User: The target is Drosophila acylphosphatase.

Target sequence: MGIPDIRLLVTLDFEVYGHVQGLNLTKDTRDRCTKAGITGWVKNSKQGTIVGKMQGPKEEVDKMITWLSTEGSPGCQIDRCEVRNQGNLSRLDYKDFAIRF

Starting nanobody, numbered sequentially like the target: QVQLQESGGGTVQPGGSLKLSCSAAPEISLRNFAVGWFRQAPGQEREFVAGILVSLGITYYADSVKGRFTISRDNAMNAVYLQMNSVKAEDTAVYYCAALDRPAITTKEELMNYWGQGTQVTVSS

Co-folded model of the target and the binder:
């Protein structure tokens, strides 16, 4: 008998400020989230930021927020990552992680 | 206006440990803030050391201190701590606590809204 791997699912909205568009950040975000079991979406905003929503295991979401805040895709110059509407989930609202336009 | 107060500075031998504290008045909850530590050695620019997004508990570190320093929060004491282990001579600096009054992550000092007065840490044999 094994002990089940219980993970806390979280949701948040994010917005990444800086020189962050035109550098594959949305594609790299999708790829990393997909591998991490994080669902949601990301897009370029009209204000020049990257915006999106992440839902998934808290540990993986925390790693993604850290990456978006401190590293990002090659060439990105990240000023800050704002987090909004954070909360806990009992189930994911999305089936995958998608780039929106 | 938010007043930040650092404490815990002092003299420590190389390889030793020291714990810094950053607190705000009880009517100012740090829970919705990002809090960071910056340091400035004589003749150097101020540099980022460690930060925490208090609401989520997400921590992040400068490469120079990763694995040696740990930032943490204590919501009951309305405080953020910097545990400094395995200290080196190059860690000698004035350490400043800084805060951004929204849930965000940044290492950039120019985005911080509030600053403490600083506490001296001296690493000497």
């Amino acid at each position: 008998m094994g002990i089940p791997d219980i993970r806390l699912l979280v949701t948040l909205d994010f917005e990444v400020y800086g020189h962050v568009q035109g550098l594959n950040l949305t594609k790299d975000t999708r790829d990393r989230c997909t591998k991490a079991g994080i669902t949601g979406w990301v897009k370029n905003s009209k204000q020049g930021t990257i915006v999106g929503k992440m839902q998934g295991p808290k540990e993986e979401v925390d790693k993604m927020i850290t990456w978006l805040s401190t590293e990002g895709s090659p060439g990105c110059q990240i000023d800050r990552c704002e987090v909004r509407n954070q909360g806990n989930l009992s189930r994911l609202d999305y089936k995958d992680f998608a780039i929106r336009f | 206006q938010v007043q930040l107060q650092e404490s815990g500075g002092g003299t420590v031998q190389p390889g030793g440990s020291l714990k810094l504290s950053c607190s705000a008045a009880p009517e100012i909850s740090l829970r919705n803030f990002a809090v960071g530590w910056f340091r400035q050695a004589p003749g150097q620019e101020r540099e980022f050391v460690a930060g925490i997004l208090v609401s989520l508990g997400i921590t992040y570190y400068a490469d120079s201190v990763k694995g040696r320093f740990t930032i943490s929060r204590d919501n009951a004491m309305n405080a953020v701590y910097l545990q400094m282990n395995s200290v080196k001579a190059e860690d000698t600096a004035v350490y400043y606590c800084a805060a951004l009054d929204r849930p965000a992550i940044t290492t950039k000092e120019e985005l911080m809204n509030y600053w403490g007065q600083g506490t001296q840490v001296t690493v000497s044999s």

Every structure and binding change here is a computational prediction rather than an observation.

Can you tell me whether the binder swap S55Q damages the interface?

Expert: Yes, predicted binding suffers, so the starting design remains the incumbent. In the binder's CDR2, serine and the longer glutamine both only graze the target's loop residue Q86. The swap gains nothing there, while binder L111 loses its packing against target D79.

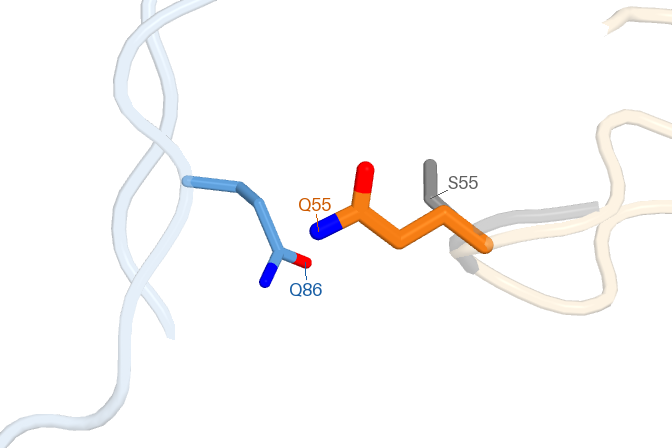
Binder swap S55Q beside target Q86, with the old side chain gray, the new one orange and target residues blue. Only one of the repeated predictions is pictured each time, with dashes for its possible hydrogen bonds; the description keeps to bonds found in a majority of the models.

User: Assess whether I58V with T59P damages binding.

Expert: It does; modelled binding falls, and the pair is dropped. In CDR2, I58 rests against the target's helical D62 and I65, whereas the shorter valine reaches only D62. Proline, like threonine, just brushes target T66, and binder L111 slips off target D79. Either lost reach or a stiffer backbone could be responsible.

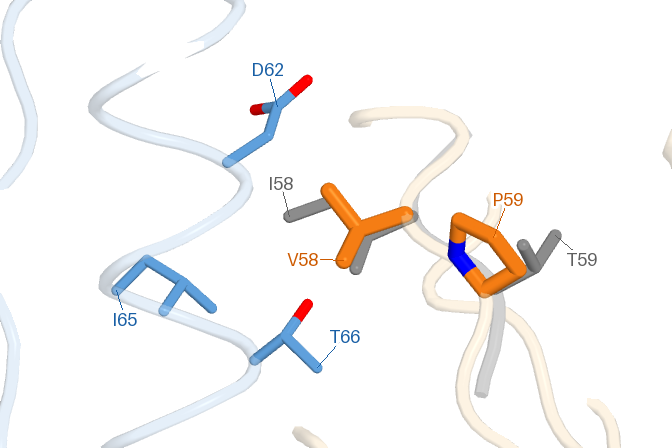
I58V and T59P with target D62, I65 and T66.

User: Briefly: I58M and binding?

Expert: It is predicted to impair it, so the incumbent stays. Methionine lies against target D62 and I65 just as isoleucine does. The contacts don't explain the loss, though a flexible, unbranched chain may cost more to hold in place.

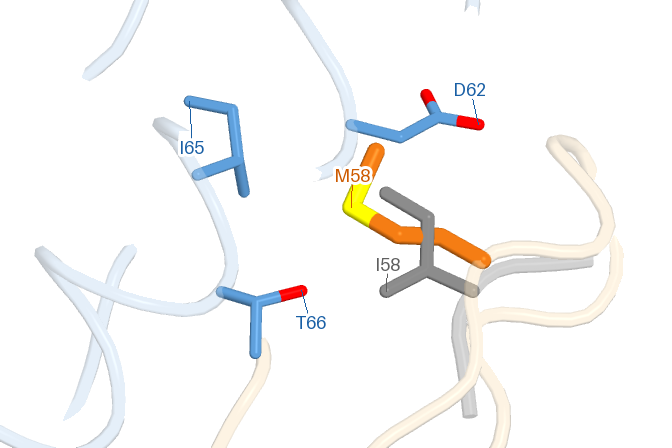
I58M with target D62, I65 and T66.

User: Does A104I with L111R leave binding intact?

Expert: No, predicted binding falls sharply, and neither is kept. In CDR3, A104 sits against target E82 and L111 against target D79 and R80, all along one strand. The variant has no reliable bound structure. Isoleucine might crowd the strand, or arginine might repel R80.

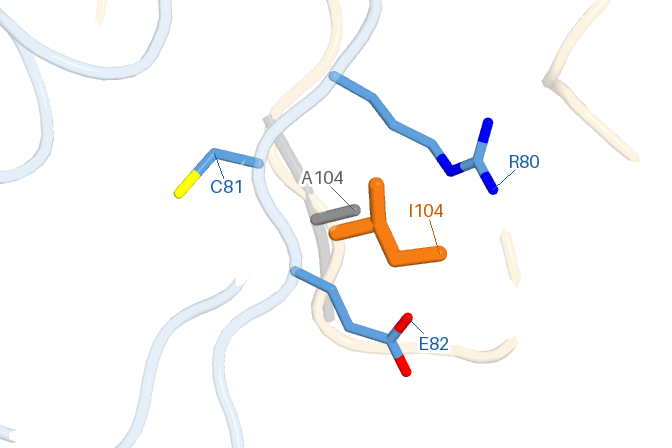
A104I with target R80, C81 and E82.

User: Can you tell me whether I58R with I105F harms the interface?

Expert: Yes, binding likely suffers badly, and the incumbent stands. Binder I58 normally covers target D62 and I65, while I105 in CDR3 nestles against target S69 and hydrogen-bonds backbone to backbone with C81. With a charge and an aromatic ring replacing these aliphatic side chains, no dependable placement emerges. The blame can't be divided.

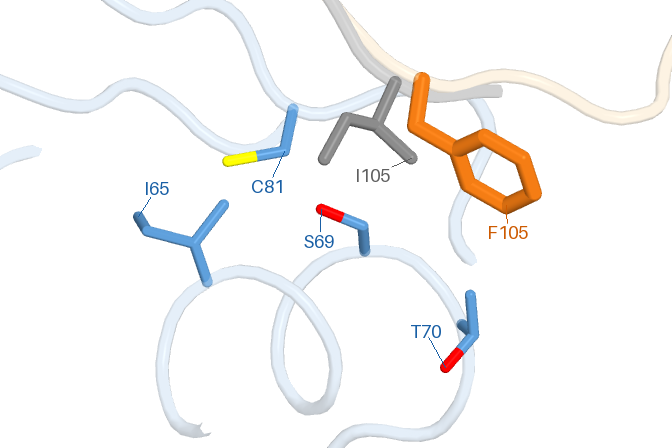
I105F laid onto the earlier design's pose, with target I65, S69, T70 and C81.

User: Assess whether S55T with A104G damages binding.

Expert: It does; computed binding drops steeply, so both are discarded. Binder S55 only skims target Q86, but A104 leans on target E82. Glycine removes that methyl group and may loosen CDR3. That is conjecture, since threonine arrives too and the complex can't be modelled with confidence.

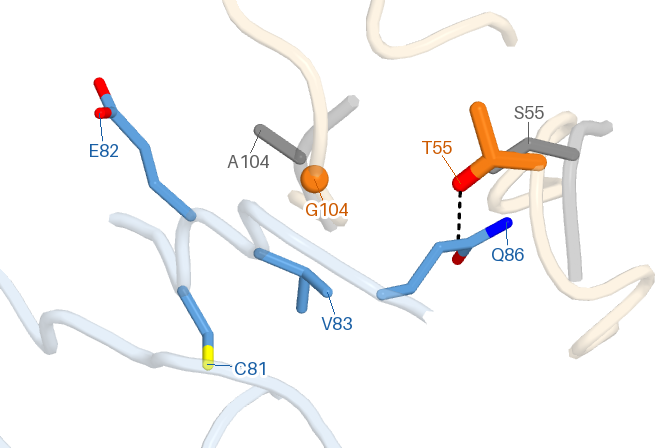
A104G and S55T with target C81, E82, V83 and Q86.

User: Briefly: A104V plus I105L, and binding?

Expert: They impair it in the prediction and aren't kept. Valine adds target R80 to alanine's contact with E82. Leucine adds target I65 while retaining S69 and the backbone bond to C81. However, binder L111 comes away from target D79. Extra contact need not mean a better fit, and these side chains may nudge CDR3 out of position.

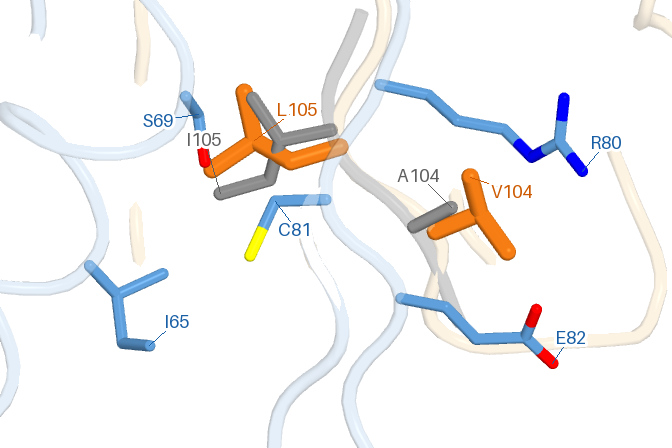
I105L and A104V with target I65, S69, R80, C81 and E82.

User: Does I58L leave binding intact?

Expert: Yes, predicted binding is essentially untouched, and without a gain the incumbent keeps I58. Leucine covers the same target residues, D62 and I65. Given methionine's result, this helical patch seems to prefer a branched hydrophobic side chain of about this size.

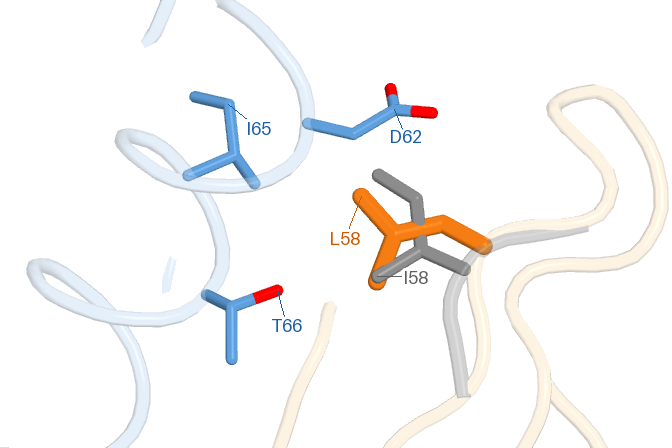
I58L with target D62, I65 and T66.

User: Can you tell me whether P103F damages the interface?

Expert: Yes, binding likely suffers, so proline stays. In CDR3, P103 makes a backbone hydrogen bond to the target's strand residue V83. With phenylalanine, the binder's placement becomes uncertain. The large ring may be hard to accommodate where the two backbones meet.

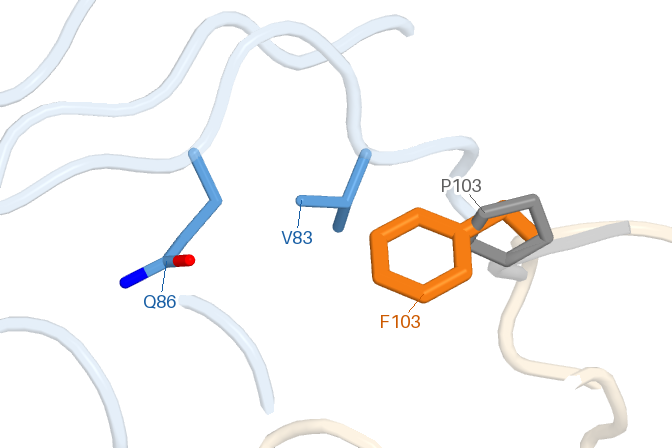
P103F with target V83 and Q86.

User: Assess whether I105R damages binding.

Expert: It does; modelled binding suffers heavily, and the incumbent holds. Isoleucine sits between the target's helix and strand, touching S69 and bonding through its backbone to C81. Arginine alone is enough to leave no trustworthy complex, probably because a long, charged chain fits this tight spot poorly.

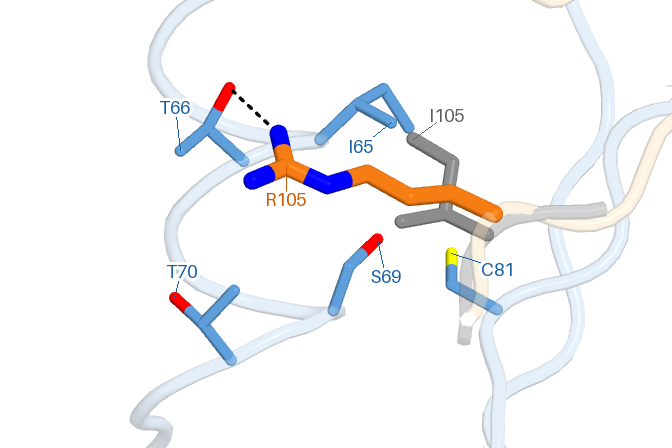
I105R with target I65, T66, S69, T70 and C81.

User: Briefly: S55Y plus Y60Q, and binding?

Expert: They are predicted to impair it severely, and both are set aside. In CDR2, S55 lightly touches target Q86, and Y60 lies against the target's helical T70. No convincing bound arrangement remains. Added bulk at 55 or the missing ring at 60 could each matter.

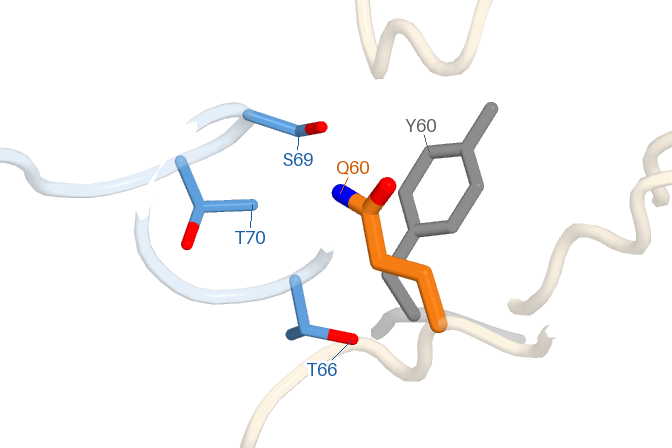
Y60Q with target T66, S69 and T70.

User: Does Y60F with I105S leave binding intact?

Expert: No, expected binding is far weaker, so the incumbent is unchanged. Phenylalanine retains the ring that meets target T70, whereas serine gives up most of the nonpolar surface facing target S69. That makes I105S the likelier cause, but it isn't tested alone, and the variant's structure is too uncertain to inspect.

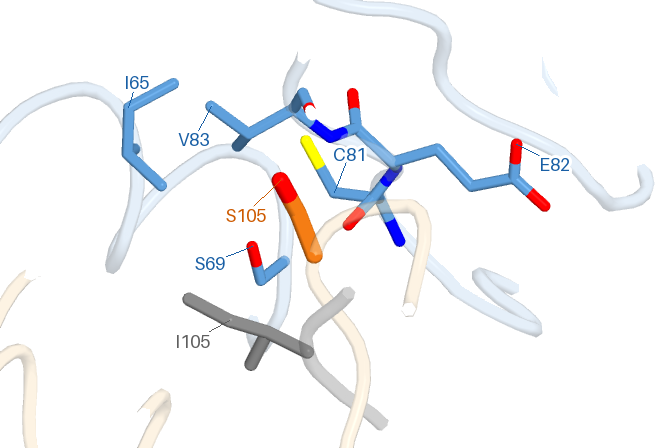
I105S laid onto the earlier design's pose, with target I65, S69, C81, E82 and V83.

User: Can you tell me whether P103N with I105V damages the interface?

Expert: No, it likely benefits binding greatly, and this design becomes the incumbent. Asparagine preserves proline's backbone bond with target V83, then adds hydrogen bonds to V83's backbone and to Q86. Its amide can both donate and accept, which suits an exposed strand edge. Valine retains isoleucine's contact with target S69 and backbone bond to C81, and its branching favors an extended conformation. The new bonds are a plausible source of the gain, but neither swap is isolated.

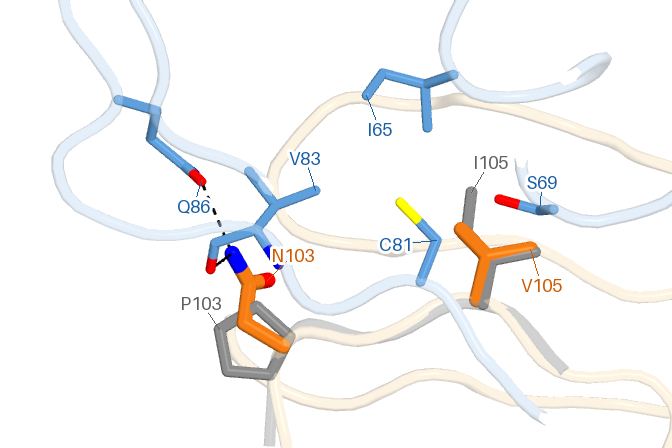
I105V and P103N with target I65, S69, C81, V83 and Q86.

User: Assess whether R102K with L111E damages binding.

Expert: It doesn't; predicted binding improves, and both CDR3 swaps join the incumbent. Binder R102 forms a salt bridge with target E82 but sits near the like-charged R80. Lysine remains near R80 and now packs against it, without the E82 bridge in this model. At 111, glutamate turns leucine's packing on target R80 into a salt bridge and still touches D79, despite their shared negative charge. Pairing with R80 may outweigh that repulsion, though the credit belongs to both swaps together.

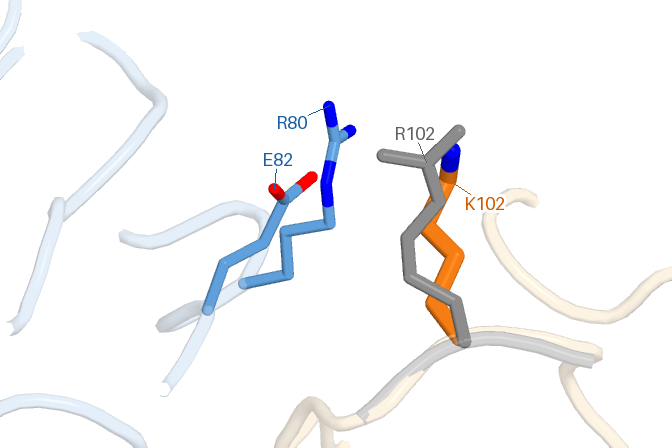
R102K with target R80 and E82.

User: Briefly: G57D and binding?

Expert: It improves it in the model, so the incumbent takes D57. Neither glycine nor aspartate at this CDR2 position touches the target consistently, and binder Y60 loses its packing on target T70. The contacts don't account for the gain; loop shape or overall charge might.

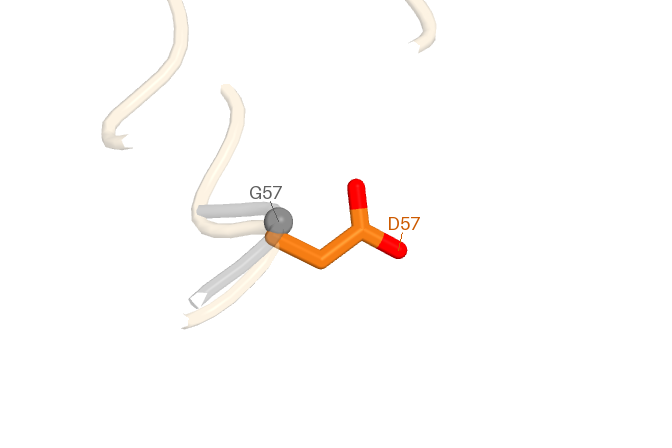
G57D, with no target residue close enough to be drawn.

User: Does A34N leave binding intact?

Expert: No, computed binding is much poorer, and alanine stays. This CDR1 position makes no lasting target contact with either side chain. Binder K108 even gains a salt bridge with target D79, so the interface offers no explanation. The larger, polar asparagine may disturb the support beneath the binding loops.

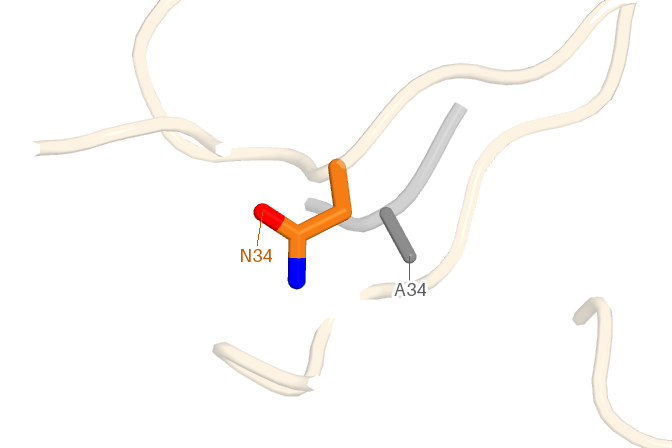
A34N, with no target residue close enough to be drawn.

User: Can you tell me whether R31S with A34N damages the interface?

Expert: Yes, binding likely suffers greatly, and the incumbent is retained. Neither CDR1 position holds a target contact before or after, but binder L53 loses its packing on target V83. A34N already causes a large predicted loss alone, so all this shows about R31S is that it fails to rescue it.

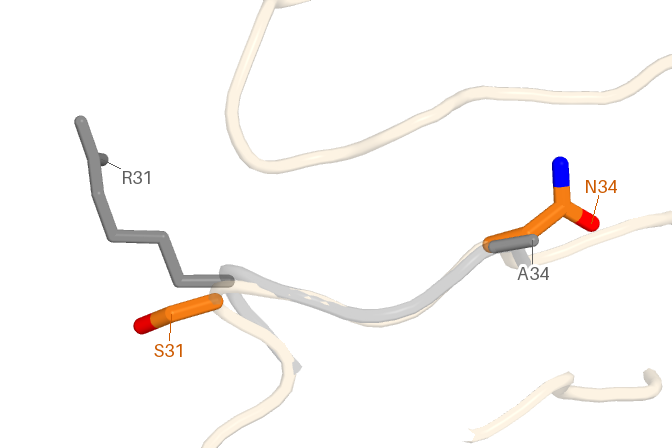
R31S and A34N, with no target residue close enough to be drawn.

User: Which design is best overall?

Expert: The incumbent from the G57D step, which also carries R102K, P103N, I105V and L111E. Its predicted binding is far better than the starting design's, and its interface is modelled with confidence. In this structure, binder K102 does bridge to target E82, binder S55 hydrogen-bonds to target Q86, and binder T107 rests on target T70.

Its sequence is: QVQLQESGGGTVQPGGSLKLSCSAAPEISLRNFAVGWFRQAPGQEREFVAGILVSLDITYYADSVKGRFTISRDNAMNAVYLQMNSVKAEDTAVYYCAALDKNAVTTKEEEMNYWGQGTQVTVSS

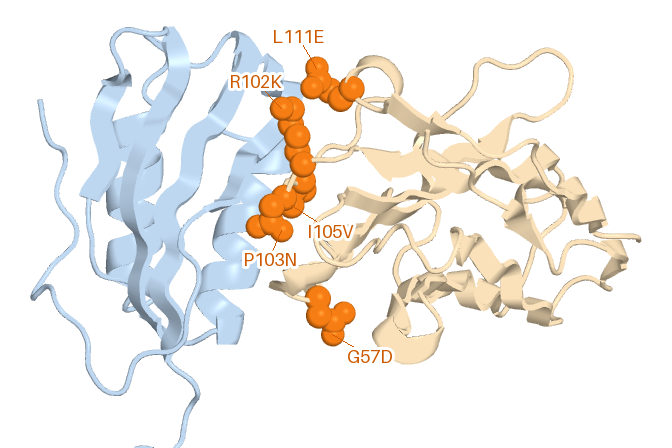
The whole final complex, with the target pale blue, the binder pale orange and side chains that differ from the start as orange spheres.

User: What does this target want from a binder?

Expert: The predictions favor a CDR3 running along the target's strand from D79 to V83, with binder 103, 105 and 106 hydrogen-bonding to the backbone of V83, C81 and D79. They favor a small amide at 103 that also reaches target Q86, alanine at 104, and valine or isoleucine at 105 against target S69. For the strand's alternating charges, the preferred combination is binder K102 near E82 and E111 opposite R80.

In CDR2, they favor isoleucine or leucine at 58 against target D62 and I65, serine at 55 and aspartate at 57. Binder L53 on target V83 and L56 by target K58 and Q86 complete the interface, though neither is varied.

They disfavor phenylalanine at binder 103, arginine at 105, methionine at 58, glutamine at 55 and asparagine at 34, even though 34 lies off the interface. Resizing 104, or placing an aromatic or small polar residue at 105, also looks risky, although that evidence comes only from paired swaps.